# Mutating a minibinder against a gammaproteobacterial acetyltransferase

The target is an acetyltransferase from Gammaproteobacteria: MQLSGQRIKLSPFDETDKRLFIEISMCPKMMEHVYEAFTYEDAAAAFAAKSQPWTIESDGWLSLGISETETGEKLGNIGLKIVNHEAKIAVVGYMIKQGAQGKGFASEALNLLKDYALNGLELNKLTATCSVHNMGSFKLLEKLGFVREGRLQQNSLISNKYVDDYIYGLCK

The starting minibinder: VKLSALEEAYRFFELIEEAFRQGNNALFNRLMRELRDFIEAVSSSSSSSSGLSPEEFKEIRRRFAGMAGFNRAAA

A model of the two together, with the target as the first chain:
Amino acid sequence: MQLSGQRIKLSPFDETDKRLFIEISMCPKMMEHVYEAFTYEDAAAAFAAKSQPWTIESDGWLSLGISETETGEKLGNIGLKIVNHEAKIAVVGYMIKQGAQGKGFASEALNLLKDYALNGLELNKLTATCSVHNMGSFKLLEKLGFVREGRLQQNSLISNKYVDDYIYGLCK
Amino acid sequence: VKLSALEEAYRFFELIEEAFRQGNNALFNRLMRELRDFIEAVSSSSSSSSGLSPEEFKEIRRRFAGMAGFNRAAA
């Protein structure tokens, strides 16, 4: 499957996505609101896991590479993971490389995934959590119609620091 | 009853998946770190009591690595 927007395309991971995925996963700056940066071996293993075939019955991530339509340049990744198959609820996540941030690529990618998830996969609800300090992320979610459903105190522990999370939802 | 290394790794996976479903990111991150420490401890053992074959290690590392993936800052 492939989702096409004005400036970007979303495609399942293949070998052309591996280099950027590893670079992002190993970068402490990129991972600061997500998880500890990976070693090379763990990043390569994560790429292999996220490159496996995916169906609506899968428990893992649907992982899509983001590429610029005109140049083919890899910009990052976006995906969803179903957390309740009966209620049809999935969590979404995304990463845009540093040189491509602030240009609307994440917004376009999330809008494509949102439409695919709710209309194509017929999911009922999308959720996302982010650090309260990650303004870029929570502003993006709000722009695309996600509603802040709460603030979870000390919900994340990243680099030995507790941080609060916002939790967002978007119902079909 | 003591669990084999493989069985203990799969108990970690179940706990981590439950923390993820509940949105409990602090517990999720702690369990991920504990699982990494467990894998390291087992992999550094020179005894046959480790209980993990090379293929079992590869699968466990693959699954551990595949569990990461939350939203992140877009600027």

All structures and outcomes here are computed by a structural model, so they are plausible but have not been measured.

## Trial 1: N25P

Binder N25, in helix 2, hydrogen-bonds to target S156 and D165 and pairs backbones with N155. Does N25P leave predicted affinity intact?

No, it drops, and the starting design remains the reference. The model cannot place the variant reliably. Proline has no polar side chain and constrains the backbone, which may distort the start of this helix.

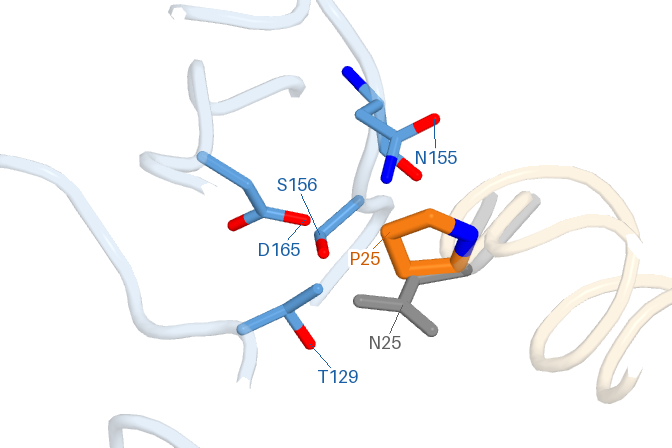
N25P laid onto the earlier design's pose near target T129, N155, S156 and D165, with the old side chain gray, the new one orange and target residues blue. The close-ups each come from a single predicted structure, whose polar contacts are dashed; the text goes by what most predictions agree on, which may be fewer bonds.

## Trial 2: F64W

Binder F64, in helix 3, only grazes target D42. Up, down, or flat: predicted binding after F64W?

Up, by a lot, and this becomes the reference. W64 packs against D42, while binder R61, F70 and R72 gain contacts with target E41, K50 and H33, respectively. The larger ring probably fills space that phenylalanine leaves open.

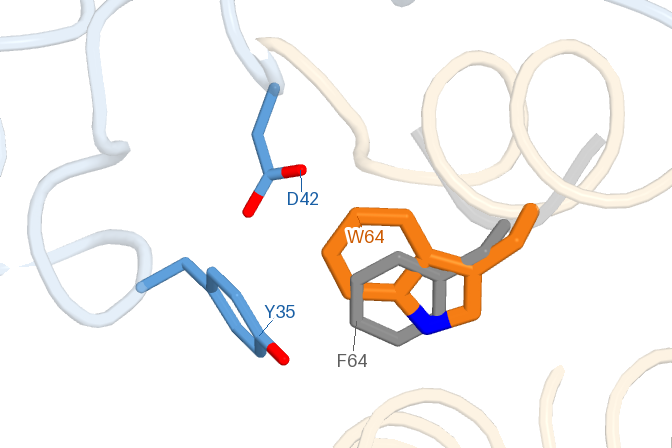
F64W with target Y35 and D42.

## Trial 3: A74L

Binder A74, in the C-terminal loop, brushes target Y94, N134 and S137. Suppose someone swapped in A74L. Would that be an upgrade for predicted binding?

No, more of a wash, so A74 stays. Leucine packs on target G93, Y94 and L141, and its backbone hydrogen-bonds to N134 and S137. However, binder R72 loses its packing on target H33 and its salt bridge to D165. The loop appears to trade one hold for another.

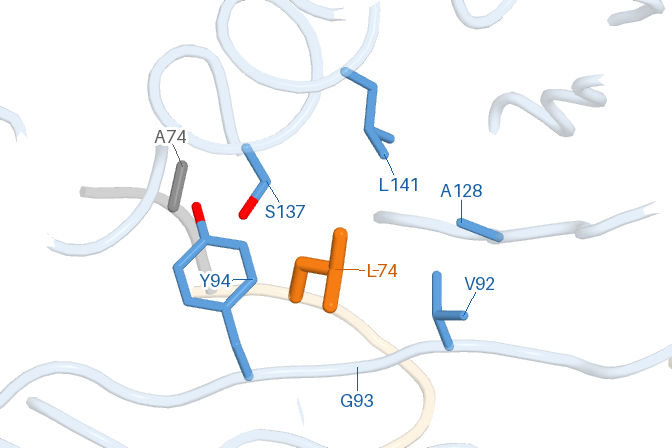
A74L, with the old binder laid onto the new pose, near target G93, Y94, S137 and L141.

## Trial 4: R62E

Binder R62, in helix 3, lies against target A48 and A49. Does R62E leave modelled affinity intact?

Affinity is actually predicted to increase, and the mutation joins the reference. E62 packs on target A45 and A48 without forming a salt bridge. That small shift hardly explains the gain, though removing a positive charge from an arginine-rich helix may help.

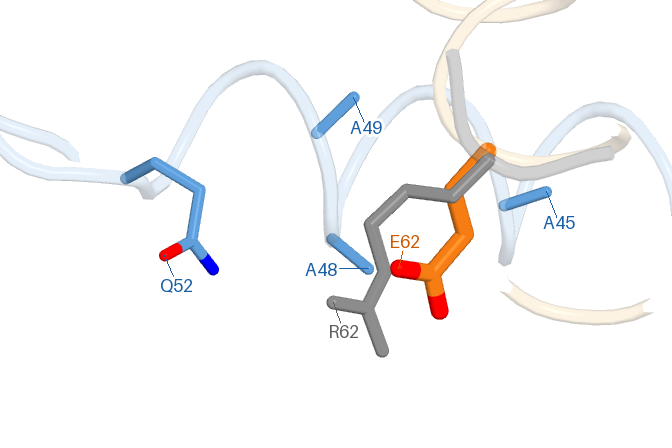
R62E with target A45, A48, A49 and Q52.

## Trial 5: F20N

Binder F20, in helix 1, rests on target W61, K81, V83 and V91. Does predicted binding go up, down, or stay flat after F20N?

Down, sharply, so F20 is kept. Asparagine makes only glancing contact with K81 and V83. This patch of the target's sheet is largely nonpolar, and a small polar amide probably cannot cover it as an aromatic ring does.

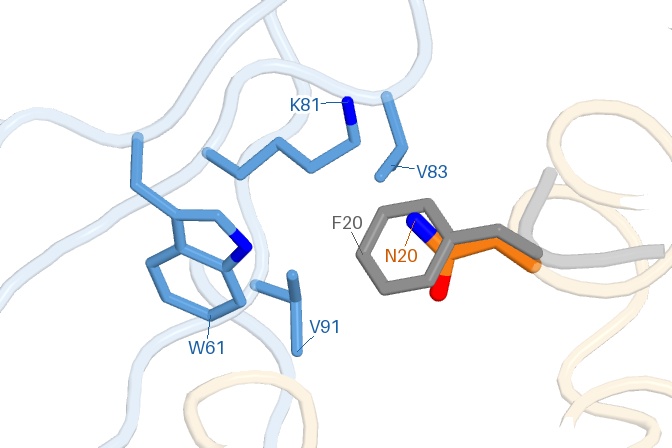
F20N with target W61, K81, V83 and V91.

## Trial 6: N29I

Binder N29, in helix 2, packs on target Y35 and hydrogen-bonds to the backbone of L157. Would swapping in N29I be an upgrade for computed binding?

No, it comes out about even, and N29 stays. Isoleucine still meets Y35, but the bond to L157 goes, as do those from binder N25 to target T129 and D165. Nonpolar contact with the tyrosine may offset these losses.

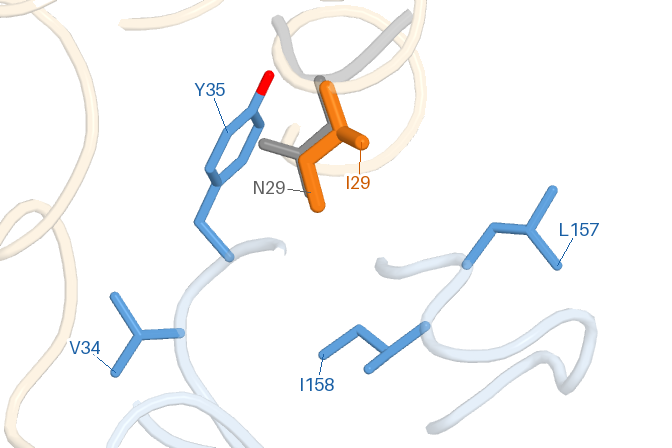
N29I with target V34, Y35, L157 and I158.

## Trial 7: E17Q

Binder E17, in helix 1, forms a salt bridge with target K81. Does E17Q leave predicted affinity intact?

Yes, it is essentially unchanged, and the reference keeps E17. Glutamine hydrogen-bonds to the same lysine, which suggests that a polar partner is enough for K81, even without a negative charge.

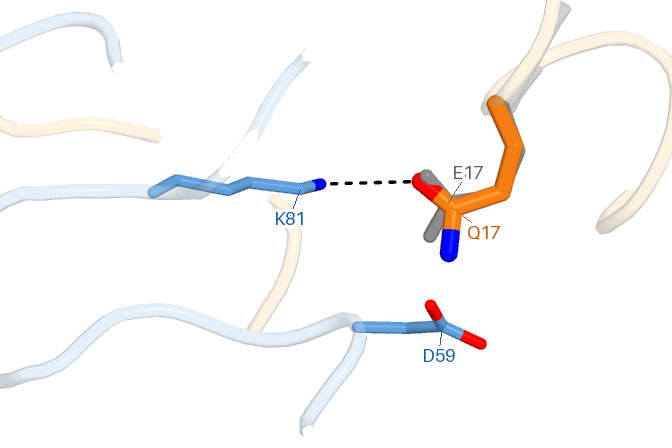
E17Q with target D59 and K81.

## Trial 8: A65V

Binder A65, in helix 3, sits against target A45 and A46. Up, down, or flat: modelled binding after A65V?

Far down, and the mutation is discarded. Valine adds contact with target D42, but binder R61 loses its packing on A45, and E62 loses both A45 and A48. The branched side chain probably wedges apart helices that alanine lets lie close together.

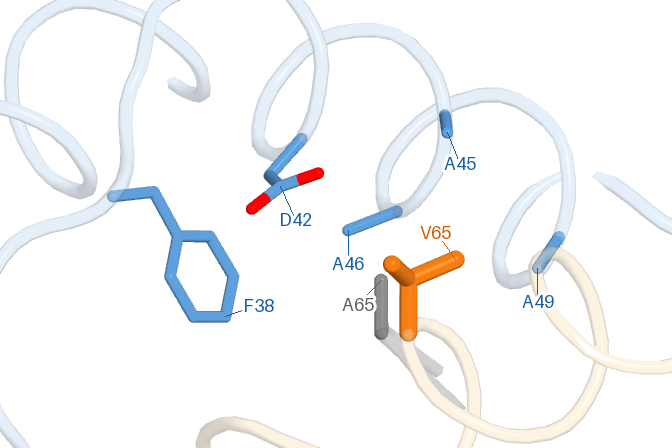
A65V with target F38, D42, A45, A46 and A49.

## Trial 9: A65N

Binder A65 still faces target A45 and A46. Suppose it were changed by A65N instead. Would predicted binding improve?

No, this is a large downgrade, and alanine stays. No dependable pose emerges, so there are no new contacts to read. Both valine and asparagine are bulkier than alanine, which points to lack of room as the likely problem.

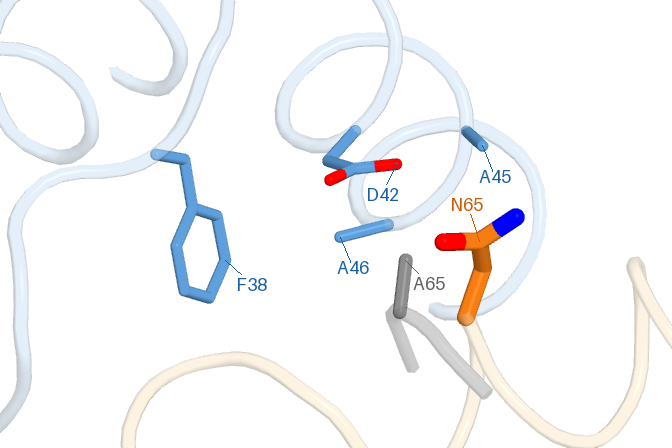
A65N with target F38, D42, A45 and A46.

## Trial 10: N71I

Binder N71, in the C-terminal loop, packs against target W61. Does computed affinity survive N71I?

Yes, it holds about level, and the reference is unchanged. Isoleucine only skims target V34, W61 and T129. It finds no snug nonpolar seat, and the asparagine's contact with W61 seems to matter little.

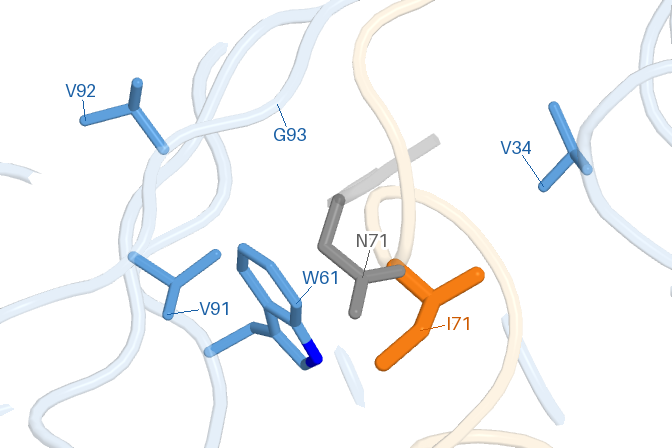
N71I with target V34, W61, V91, V92 and G93.

## Trial 11: N25Q

In the current reference, binder N25 hydrogen-bonds to target T129, S156 and D165 and pairs backbones with N155. Up, down, or flat: predicted binding after N25Q?

Up, and Q25 is carried forward. The longer amide reaches the backbone of target V34 and packs on N155 and S156, replacing the old hydrogen bonds. Binder R33 now packs on target Y35 and E36, while binder R36 trades its salt bridge with D42 for a hydrogen bond to Y35. Helix 2 seems to settle more favorably against the target's Y35 loop.

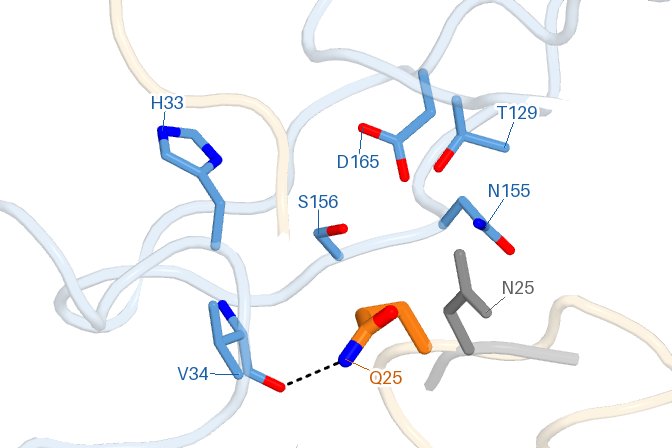
N25Q with target H33, V34, T129, N155, S156 and D165.

## Trial 12: R21N

Binder R21, in helix 1, makes only faint contact with target V83. Suppose someone swapped in R21N. Would that be an upgrade for modelled binding?

No, a steep downgrade, so R21 stays. Asparagine does pack on V83, but binder Q25 loses its bond to target V34, and binder R33 and R36 let go of Y35. The local contact does not explain the drop. Asparagine's weaker preference for helices may unsettle the binder.

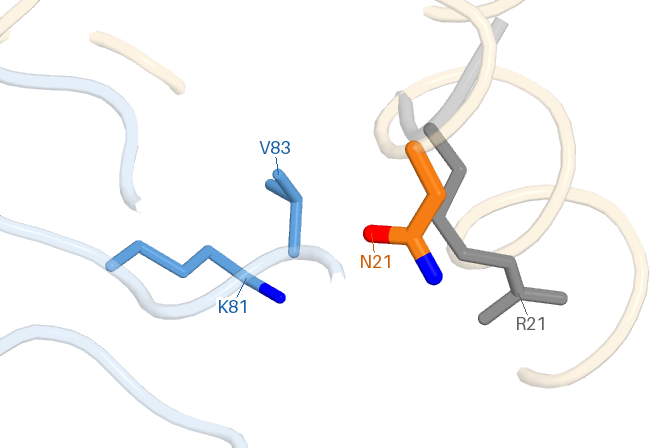
R21N with target K81 and V83.

## Trial 13: G69F

Binder G69, in the C-terminal loop, passes lightly by target V34, K50, W61 and M95. Does G69F leave predicted affinity intact?

No, it falls heavily, and G69 is retained. The ring packs on target W61 and V91, but binder Q25 loses V34 and binder R33 comes away from Y35 and E36. The loop may need glycine's flexibility or small size to lie properly.

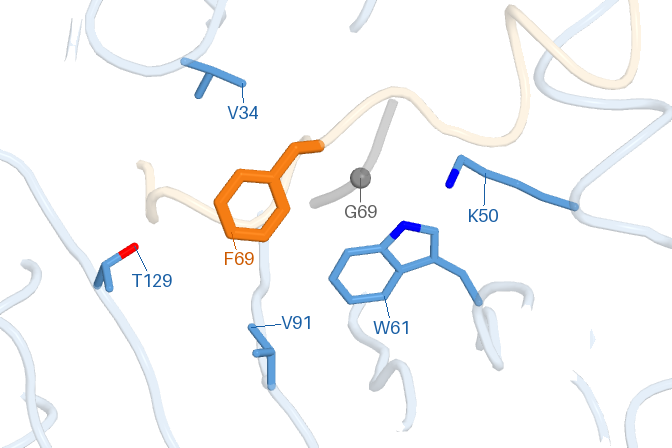
G69F with target V34, K50, W61, V91 and T129.

## Trial 14: G69S

G69S puts a much smaller side chain on that same binder glycine, near target V34, K50, W61 and M95. Is predicted binding up, down, or flat?

Down, again by a wide margin, and glycine stays. Serine scarcely reaches target F38, and binder Q25 and R33 lose the same contacts as with phenylalanine. Since even serine is costly, the loop probably needs a backbone shape or close fit that only glycine allows.

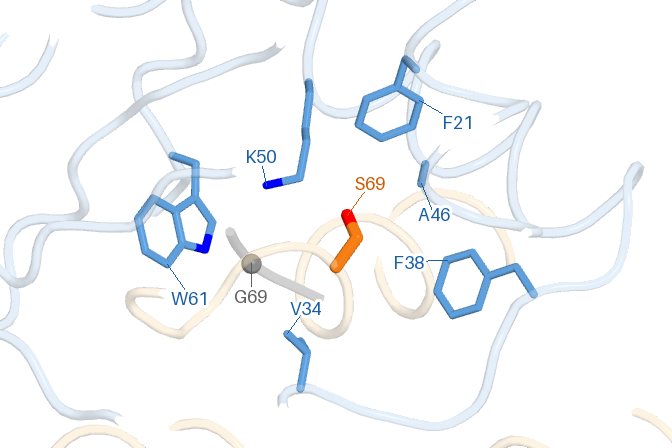
G69S with target F21, V34, F38, A46, K50 and W61.

## Trial 15: M32I

Binder M32, in helix 2, leans on target Y35. Would M32I be an upgrade for computed binding?

No, a major downgrade, and M32 is kept. Isoleucine still packs on Y35, yet binder Q25, R33 and R36 lose contacts with target V34, E36 and Y35, respectively. A stiff, branched side chain may shift the helix where flexible methionine adapts.

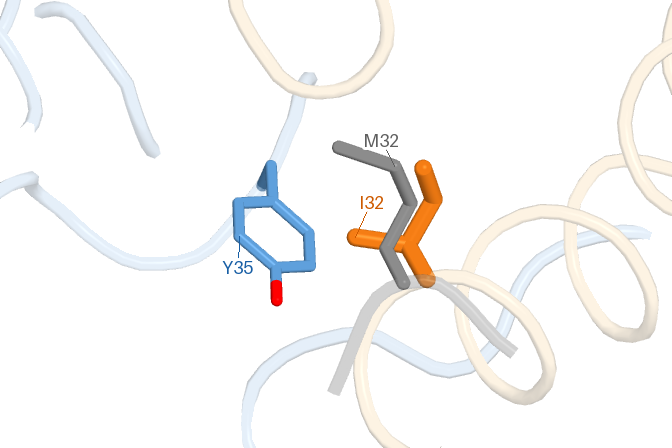
M32I with target Y35.

## Trial 16: A26L

Binder A26, in helix 2, forms a backbone-to-backbone hydrogen bond with target N155. Does A26L leave modelled affinity intact?

Yes, it is about the same, and A26 stays. Leucine keeps that bond and adds packing on target N155, S156, L157 and Y162, while binder R72 loses its bond to the backbone of T129. There appears to be room here, but little reward for filling it.

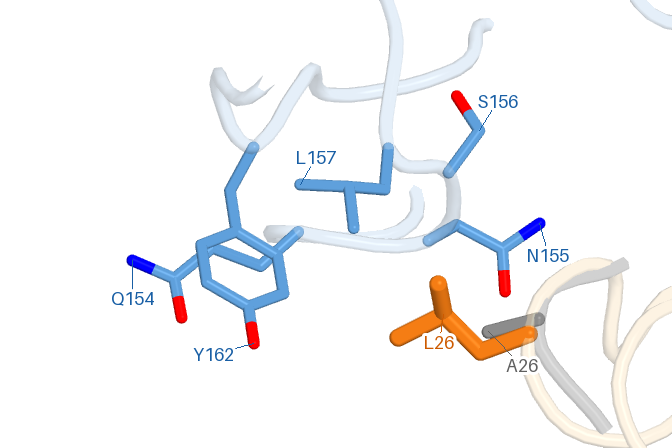
A26L with target Q154, N155, S156, L157 and Y162.

## Trial 17: R63G

Binder R63, in helix 3, has no lasting contact with the target. Up, down, or flat: predicted binding after R63G?

Down, greatly, so R63 remains. Glycine makes no steady contact either, but binder Q25 and R33 lose their hold on target V34, Y35 and E36. The cause is presumably indirect, as glycine tends to loosen helices and this one carries W64 and A65.

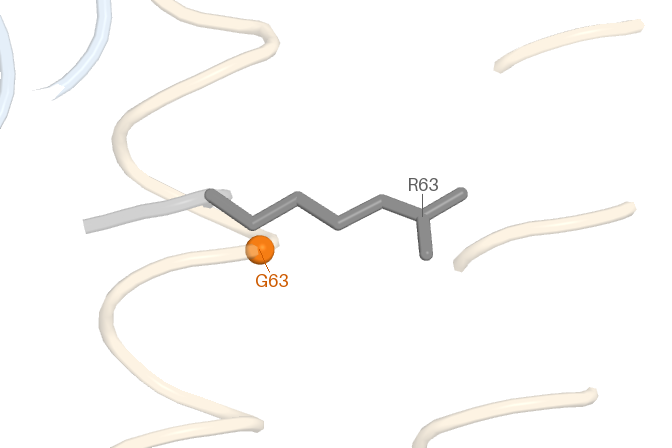
R63G, with no target residue close enough to be drawn.

## Trial 18: E17D

Binder E17 pairs with target K81 through a salt bridge. Suppose someone shortened it with E17D. Would that be an upgrade for predicted binding?

No, more of a wash, and E17 stays. Aspartate keeps the salt bridge, while binder N71 and R72 lose contacts with target H33 and T129 at no evident cost. The flexible lysine can probably accommodate polar partners of different lengths.

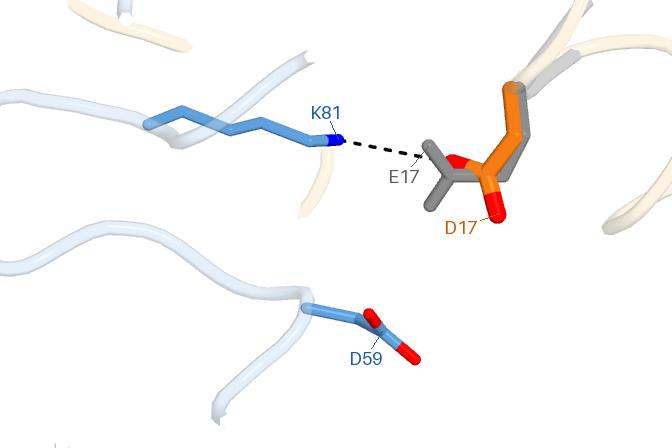
E17D with target D59 and K81.

## What does this target want from a binder?

The best design carries F64W, R62E and N25Q. It has a confidently modelled interface and is predicted to bind far better than the start.

Its sequence: VKLSALEEAYRFFELIEEAFRQGNQALFNRLMRELRDFIEAVSSSSSSSSGLSPEEFKEIRERWAGMAGFNRAAA

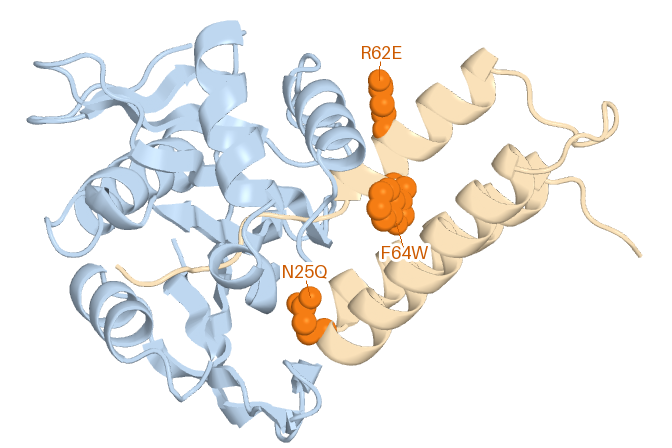
The whole final complex, with the target pale blue, the binder pale orange and the side chains that differ from the start as orange spheres.

On binder helix 1, the predictions favor a large nonpolar side chain such as F20 over target W61, V83 and V91. Position 17 accepts glutamate, aspartate or glutamine opposite target K81.

On helix 2, they favor the long amide of Q25 reaching the backbone of target V34, with binder M32, R33 and R36 gathered around target Y35 and E36. On helix 3, they favor tryptophan at 64 against target Y35, F38 and D42, glutamate over arginine at 62, and a small alanine at 65 facing target A45 and A46.

In the C-terminal loop, they favor glycine at 69. Neighboring F70 nestles among target residues including F13, W61 and Y94, though no trial tests it.

The predictions argue against proline at 25, a small polar residue at 20, more bulk at 65, branching at 32 and a side chain at 69. They also favor keeping binder R21 and R63, which may support the fold despite having little contact with the target. Adding nonpolar bulk at 26, 29, 71 or 74 brings no predicted gain.